Edits to a minibinder against a PIN domain-containing protein

The target is a PIN domain-containing protein from Exiguobacterium.

Target sequence: MIKEPVFIDANIIIHAASFRQADVFDWINSLYGQVLIHVEVLNELKTSSVRDKVDAFINNGTWVLFDPESEASIATDDLYDLYLVYLTEVRLAFQQLDEKKIREGRPLKHTSDLGEIHSLAAARLISAGLICSDDADIREVINDAELYIVNQEEQEILIRQHTFMDFCIHLKRYEVVKRSQIRKFFKTIRPHDLIVLDQHIDEI

Starting binder sequence: MKVSREAKREFAEEMEALLEEIEEAMKKTSSSRAELLRQVRRSLIKMKEALEGDEEIDDEFFEERAELIIIAAYLLLKNLSQ

The predicted pose of the binder on its target:
């Protein structure tokens, strides 16, 4: 079990909900010891059955909601002001990445980064060292903007990302799910990368 | 675009002064406030090291990022004095 807090993104939740052969949410909850979801990510879940399932995890305490407007998440006004500074920092970092991509002739994605921006700012505020998201830009933003946290051992580390591929690799590494089930799930989402998945999970 | 040597020195001096205040505040503060002070301190140290290096700073948004972290430091220090 991975013990560090993890902010989960909407695309991972949607992938989990799409698999009919097993309840991937059981896999998420077996792999990660503390799952957090930002309220902006929760608001991105438009399908009522998916939203109800996530709401149930929040209500029973299996997942922790991070809501910057809630005193349970941000207890004081000065911490809220710091959250706003971190939010501005991360928003600027995504803008800088877009400008970098334009200079390099790289394609821009056309989707909003609102959930990712808020999750990274929240992660900095509460020293959560892990984000689970299949967004390709997050690692580059973290590196370019040097988004550090201070862990429980007082080490300054960069926030880490588990992509969808990383999530599936860790399901094997932590023996949460059998190889065949992991491959069936991965194939429904990223069939063209199955060979790469096999290379990683067969080395474990 | 490029940060002049004089601007680098001015930023580094301001960050050094803030680092001294943060270390003093950390002696008087316990709990989650001390954790946030350590986080901001680490950011200031890393940026100050870049400012004191001989290499050009390749990040055209470096000054904006520096100002944000300086603001974060002032926010934490100001509220601790109240």
């Amino acid at each position: 079990m991975i013990k560090e807090p993890v902010f989960i993104d909407a695309n991972i939740i949607i992938h989990a909900a799409s698999f009919r052969q097993a309840d991937v949410f059981d896999w998420i909850n077996s792999l990660y010891g503390q799952v957090l979801i930002h309220v902006e990510v929760l608001n991105e879940l438009k399908t009522s059955s998916v939203r109800d399932k996530v709401d149930a995890f929040i209500n029973n305490g299996t997942w922790v909601l991070f809501d910057p407007e809630s005193e349970a998440s941000i207890a004081t006004d000065d911490l809220y002001d710091l959250y706003l500074v971190y939010l501005t920092e991360v928003r600027l970092a995504f803008q800088q990445l877009d400008e970098k991509k334009i200079r390099e002739g790289r394609p821009l994605k056309h989707t909003s980064d609102l959930g990712e921006i808020h999750s990274l700012a929240a992660a900095r505020l509460i020293s959560a060292g892990l984000i689970c998201s299949d967004d390709a830009d997050i690692r580059e933003v973290i590196n370019d903007a040097e988004l550090y946290i201070v862990n429980q051992e007082e080490q300054e580390i960069l926030i880490r990302q588990h992509t969808f591929m990383d999530f599936c690799i860790h399901l094997k590494r932590y023996e949460v799910v059998k190889r065949s089930q992991i491959r069936k799930f991965f194939k429904t989402i990223r069939p063209h990368d199955l060979i790469v998945l096999d290379q990683h999970i067969d080395e474990i | 675009m490029k940060v002049s040597r004089e601007a680098k020195r001015e930023f580094a001096e301001e960050m050094e002064a803030l680092l001294e205040e943060i270390e003093e505040a950390m002696k008087k503060t316990s709990s989650s406030r001390a954790e946030l002070l350590r986080q901001v301190r680490r950011s200031l140290i890393k940026m100050k090291e870049a400012l004191e290096g001989d290499e050009e700073i390749d990040d055209e948004f470096f000054e904006e990022r520096a100002e944000l972290i300086i603001i974060a430091a002032y926010l934490l220090l100001k509220n601790l004095s109240q």

All structures and effects on binding described here come from prediction, so they are presumably reasonable estimates but are not measurements.

Mutant 1. L36M is predicted to diminish binding relative to the starting design, which remains the reference. In helix 2 of the binder, Leu36 rests against the target's Leu82 and Leu125. The methionine version cannot be placed reliably on the target, so its contacts are unknown. A branched leucine may fit this nonpolar patch better than a longer, more flexible chain.

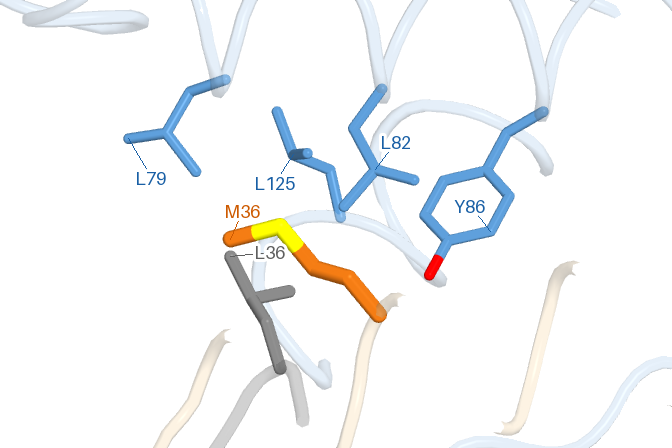
L36M near target Leu79, Leu82, Tyr86 and Leu125, with the old side chain in gray, the new one in orange and target residues in blue. These views use one predicted model apiece and draw its polar contacts as dashes; only those that persist from model to model count as bonds in the text.

Mutant 2. S43L also diminishes predicted binding and is dropped. Binder Ser43, in helix 2, forms a hydrogen bond with target Arg124. The mutant's position on the target is uncertain, but leucine cannot make that side-chain bond and probably brings too much nonpolar bulk to a polar spot.

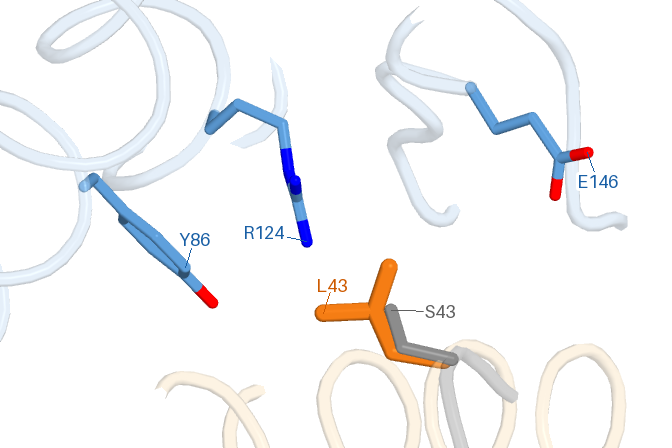
S43L, overlaid on the earlier design's pose, with target Tyr86, Arg124 and Glu146.

Mutant 3. The pair F61N/R65I is predicted to diminish binding, and neither edit is kept. In the reference, the binder's loop residue Phe61 lies against target Gln96 and Glu99, while Arg65 in helix 3 only grazes target Gln96 and Ala145. No dependable complex emerges for the mutant. Losing the aromatic ring is a plausible cause, although the two edits cannot be separated.

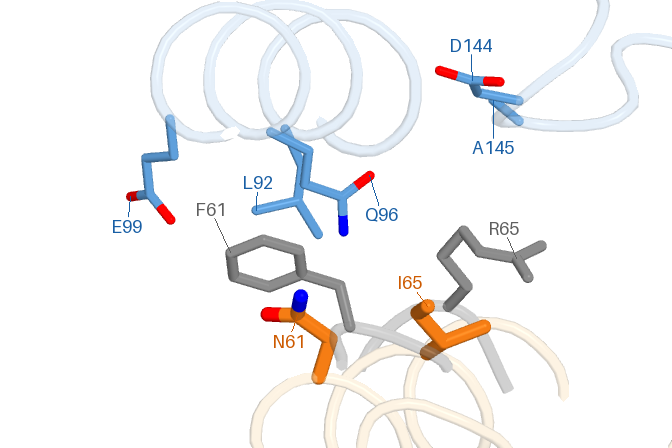
F61N/R65I, superimposed on the earlier pose, with target Leu92, Gln96, Glu99, Asp144 and Ala145.

Mutant 4. R38L is predicted to boost binding and becomes the reference. Arg38, in binder helix 2, leans on target Glu154 without forming a salt bridge. Leucine keeps that contact and adds one with target Val150, suggesting that covering this nonpolar strand residue is worth more here than a positive charge.

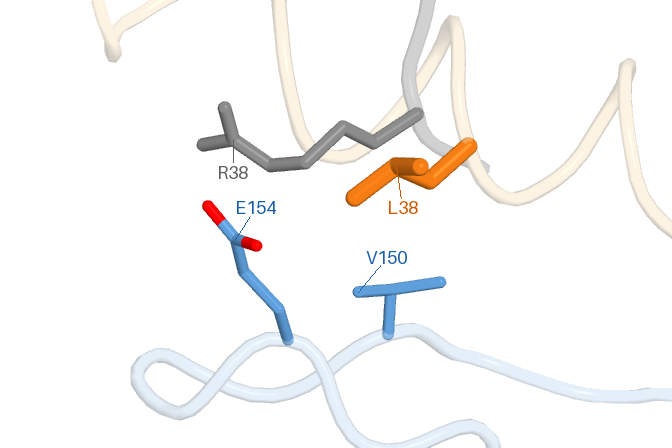
R38L beside target Val150 and Glu154.

Mutant 5. With V40I, predicted binding is diminished, so the reference stands. Val40 in binder helix 2 makes only marginal contact with target Tyr86. Isoleucine sits more fully against the ring, but the neighboring binder residue Gln39 loses its packing with target Val150. The extra methyl group may shift the helix, gaining one contact at the expense of a more useful one.

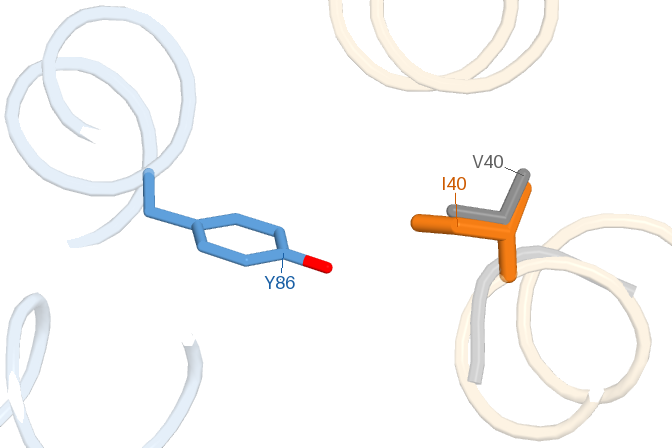
V40I next to target Tyr86.

Mutant 6. A72P/L75M is predicted to diminish binding sharply and is discarded. Both positions lie in binder helix 3, where Ala72 brushes target Leu82 and Val85, and Leu75 rests on target Asp81. The mutant has no well-defined binding position. Proline lacks the backbone NH needed for helical hydrogen bonding and probably distorts the helix, though the methionine may also contribute.

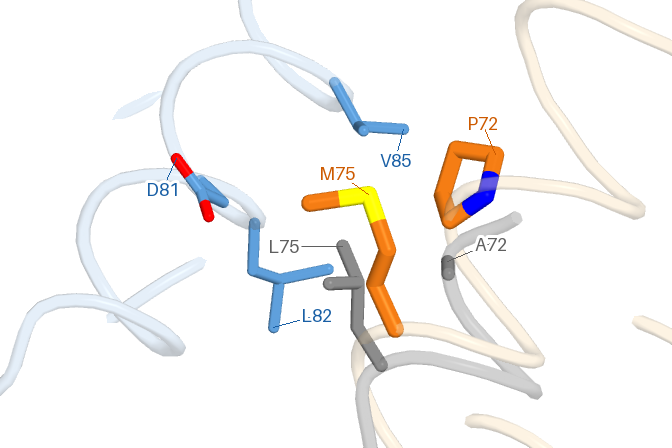
A72P/L75M, laid over the earlier pose, with target Asp81, Leu82 and Val85.

Mutant 7. Together, E35I/E60R boost predicted binding, and both enter the reference. In binder helix 2, Ile35 gives up the hydrogen bond that Glu35 makes to target Ser127 but retains the contact with target Val150, a natural partner for a nonpolar side chain. In the binder's loop, Glu60 sits close to the like charge of target Glu99, whereas Arg60 lies along that residue and forms a salt bridge with it. Turning repulsion into attraction is a likely benefit, but neither edit is tested alone.

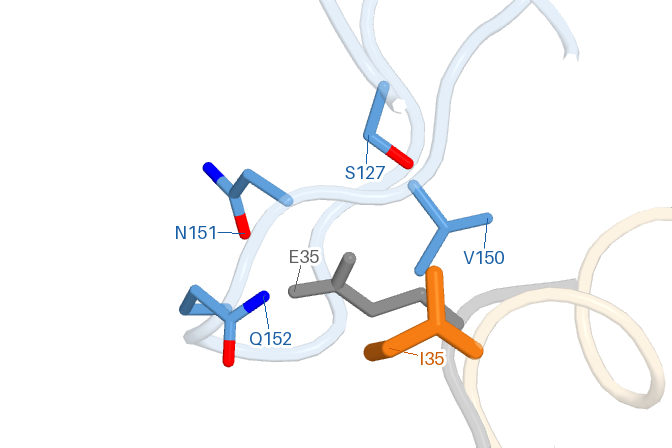
E35I with target Ser127, Val150, Asn151 and Gln152.

Mutant 8. A large drop in predicted binding follows R60V/L68K, and the reference is unchanged. Binder Arg60 supplies the salt bridge to target Glu99, and Leu68 in helix 3 covers target Val85 and Thr88. The mutant's placement is too uncertain to assign contacts. Valine cannot form the ion pair, and lysine brings a charge to a largely nonpolar contact, so either edit or both could be responsible.

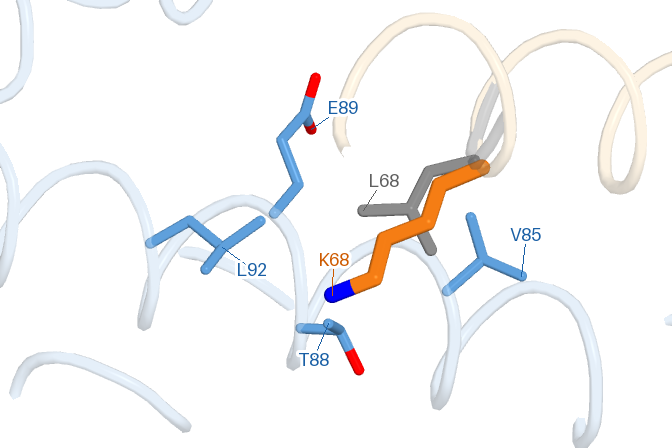
L68K, overlaid on the earlier pose, with target Val85, Thr88, Glu89 and Leu92.

Mutant 9. F61E is predicted to diminish binding greatly and is not retained. Binder Phe61 spreads across target Leu92, Gln95, Gln96 and Glu99, while glutamate reaches only Gln96. Nearby in the loop, binder Asp59 loses its hydrogen bond to target Gln96, and Arg60 no longer packs against target Glu99. The ring appears to anchor the loop, a role poorly served by a smaller, acidic side chain close to Glu99.

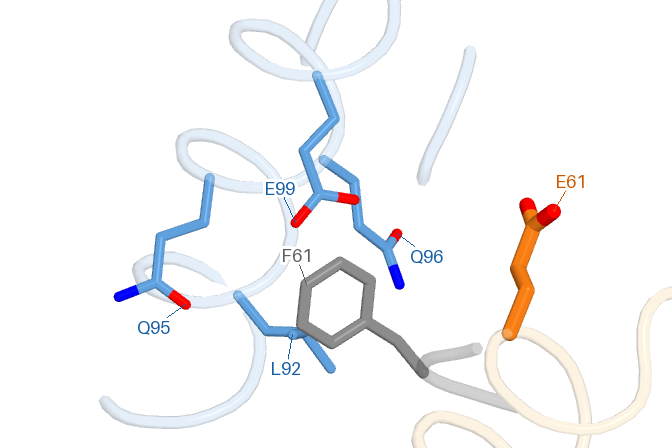
F61E facing target Leu92, Gln95, Gln96 and Glu99.

Mutant 10. K46R is predicted to boost binding and is carried forward. Both lysine and arginine at this position in binder helix 2 form a salt bridge with target Glu146. The contacts alone therefore do not explain the gain, although arginine's guanidinium group may engage the carboxylate with better geometry.

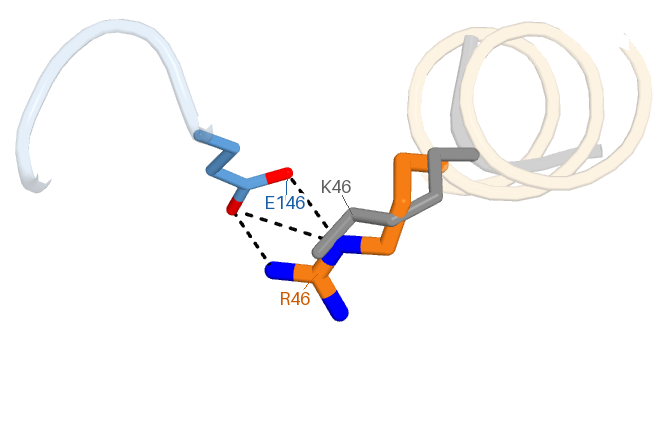
K46R beside target Glu146.

Mutant 11. I69N boosts predicted binding, giving a new reference. Ile69 in binder helix 3 scarcely reaches target Glu89, whereas asparagine donates a hydrogen bond to it. Giving this carboxylate a polar partner seems to outweigh two losses in the binder's loop: the Asp59 hydrogen bond to target Gln96 and the Phe61 contact with target Glu99.

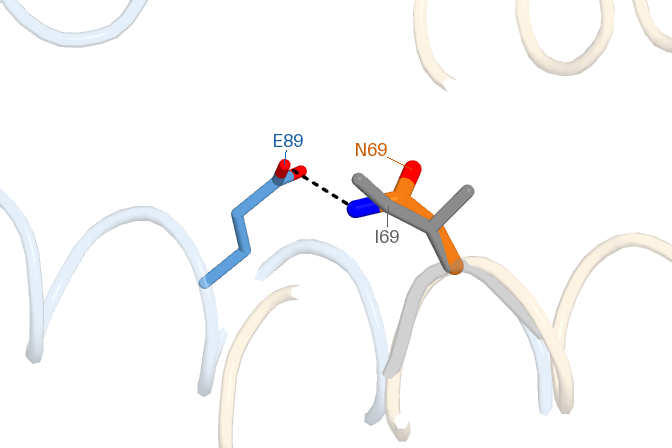
I69N next to target Glu89.

Mutant 12. A34R/L75I is predicted to boost binding, and both edits are adopted. Ala34 in binder helix 2 has no persistent target contact, but arginine reaches target Glu154, resting against it and forming a salt bridge. The adjacent binder Ile35 also gains contact with target Gln152. In helix 3, Leu75 touches target Asp81 and Leu82, while Ile75 touches Asp78 and Asp81. The new ion pair is an appealing explanation, but the share of each edit is unknown.

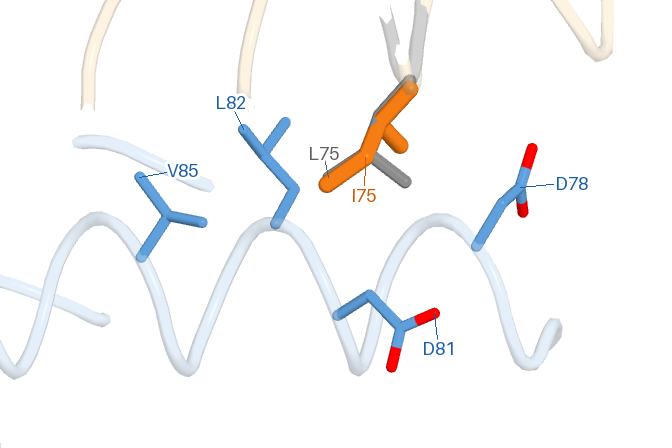
L75I with target Asp78, Asp81, Leu82 and Val85.

Mutant 13. M47I diminishes predicted binding and is set aside. Neither side chain at this position in binder helix 2 makes lasting contact with the target. The differences appear in the binder's loop: Asp58 loses a salt bridge to target Arg103, and Arg60 loses a backbone hydrogen bond to target Gln96, although Asp59 regains its bond to Gln96. The effect is presumably indirect, perhaps through altered packing within the binder.

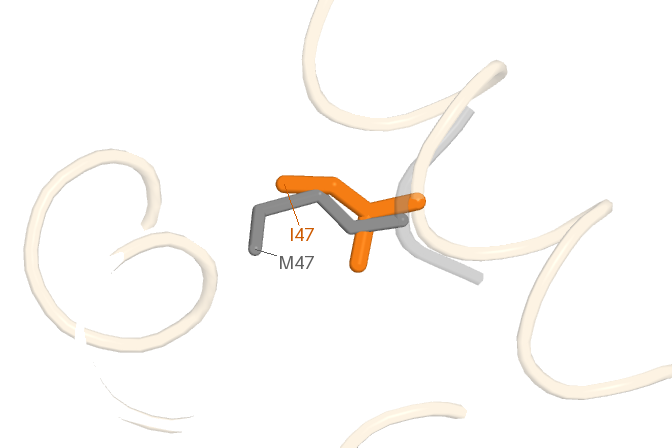
M47I, with no target residue near enough to be drawn.

Mutant 14. Q39N leaves predicted binding about the same, so the reference keeps glutamine. Gln39 in binder helix 2 hydrogen-bonds to target Tyr86 and Ser127 and to the backbone of Arg124 and Val150, and it lies against Ile149 and Val150. The shorter asparagine bonds instead to target Arg124 and the backbone of Tyr148, while binder Asn69 loses its bond to target Glu89. The site seems able to accommodate either amide, though the contacts do not explain why the sparser network fares as well.

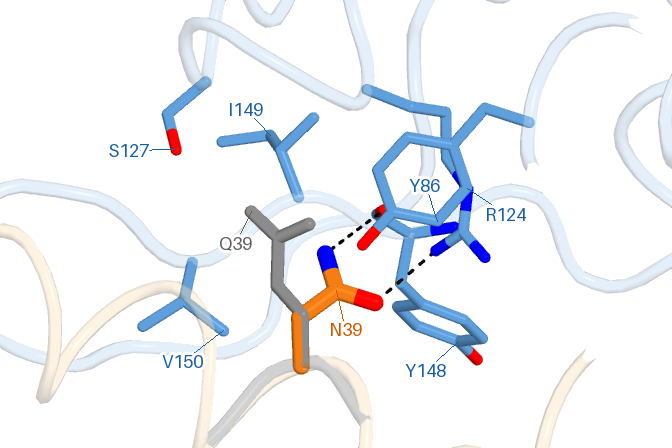
Q39N among target Tyr86, Arg124, Ser127, Tyr148, Ile149 and Val150.

Mutant 15. F61Y is predicted to have little effect on binding and is not adopted. In the binder's loop, tyrosine covers target Leu92, Gln95 and Gln96 just as phenylalanine does, and its hydroxyl finds no new partner. Alongside the poorer results for glutamate and for the asparagine-containing pair, this suggests that the aromatic ring is what matters.

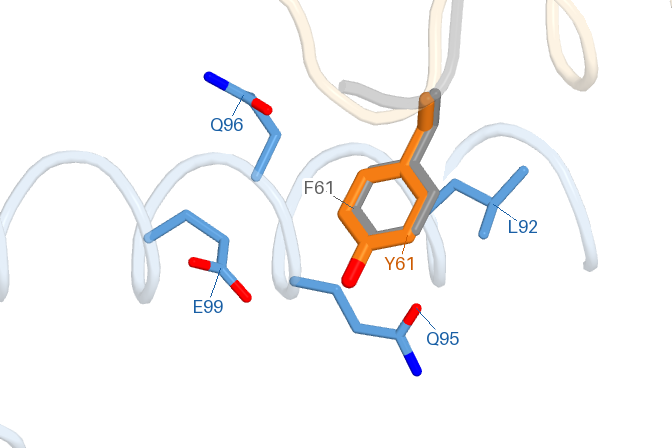
F61Y against target Leu92, Gln95, Gln96 and Glu99.

The best design overall is mutant 12, which carries A34R/E35I/L38 in helix 2 through the edits A34R, E35I and R38L, together with K46R, E60R, I69N and L75I. It is predicted to bind far better than the starting design, and its interface is modelled with confidence.

Final binder sequence: MKVSREAKREFAEEMEALLEEIEEAMKKTSSSRRILLLQVRRSLIRMKEALEGDEEIDDRFFEERAELNIIAAYILLKNLSQ

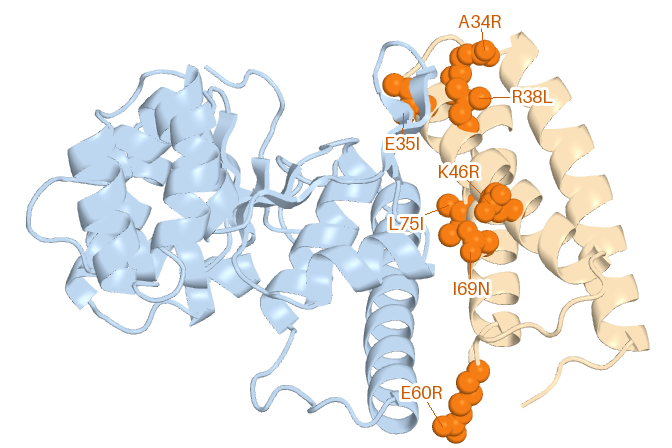
The final complex, with the target in pale blue, the binder in pale orange and side chains that differ from the start as orange spheres.

The predictions favor a binder that covers the target's nonpolar patches and meets the surrounding acidic residues with complementary groups. In binder helix 2, this means leucine at 36 against target Leu82, nonpolar side chains at 35 and 38 over target Val150, and an amide at 39 near target Arg124. Binder arginines at 33, 34, 42 and 46 pair with target Asp78, Glu154, Glu156 and Glu146, respectively. The binder's loop is best served by an aromatic ring at 61 over target Leu92, Gln95 and Gln96, with Arg60 facing target Glu99 and Asp58 facing target Arg103. In helix 3, binder Leu68, Ile75 and Leu76 lie along the target surface from Asp78 to Glu89, while Asn69 and Asn79 hydrogen-bond to target Glu89 and Asp78. Of these positions, 33, 42, 58, 76 and 79 are never varied, and 34, 35, 60, 68 and 75 change only in pairs, so their individual roles are less certain.

The predictions argue against an acidic residue at binder position 61, methionine at 36, added bulk at 40 or 43, and isoleucine at 47, even though that position does not touch the target. On the evidence of paired edits, they also disfavor proline within helix 3, lysine at 68 and giving up the positive charge at 60.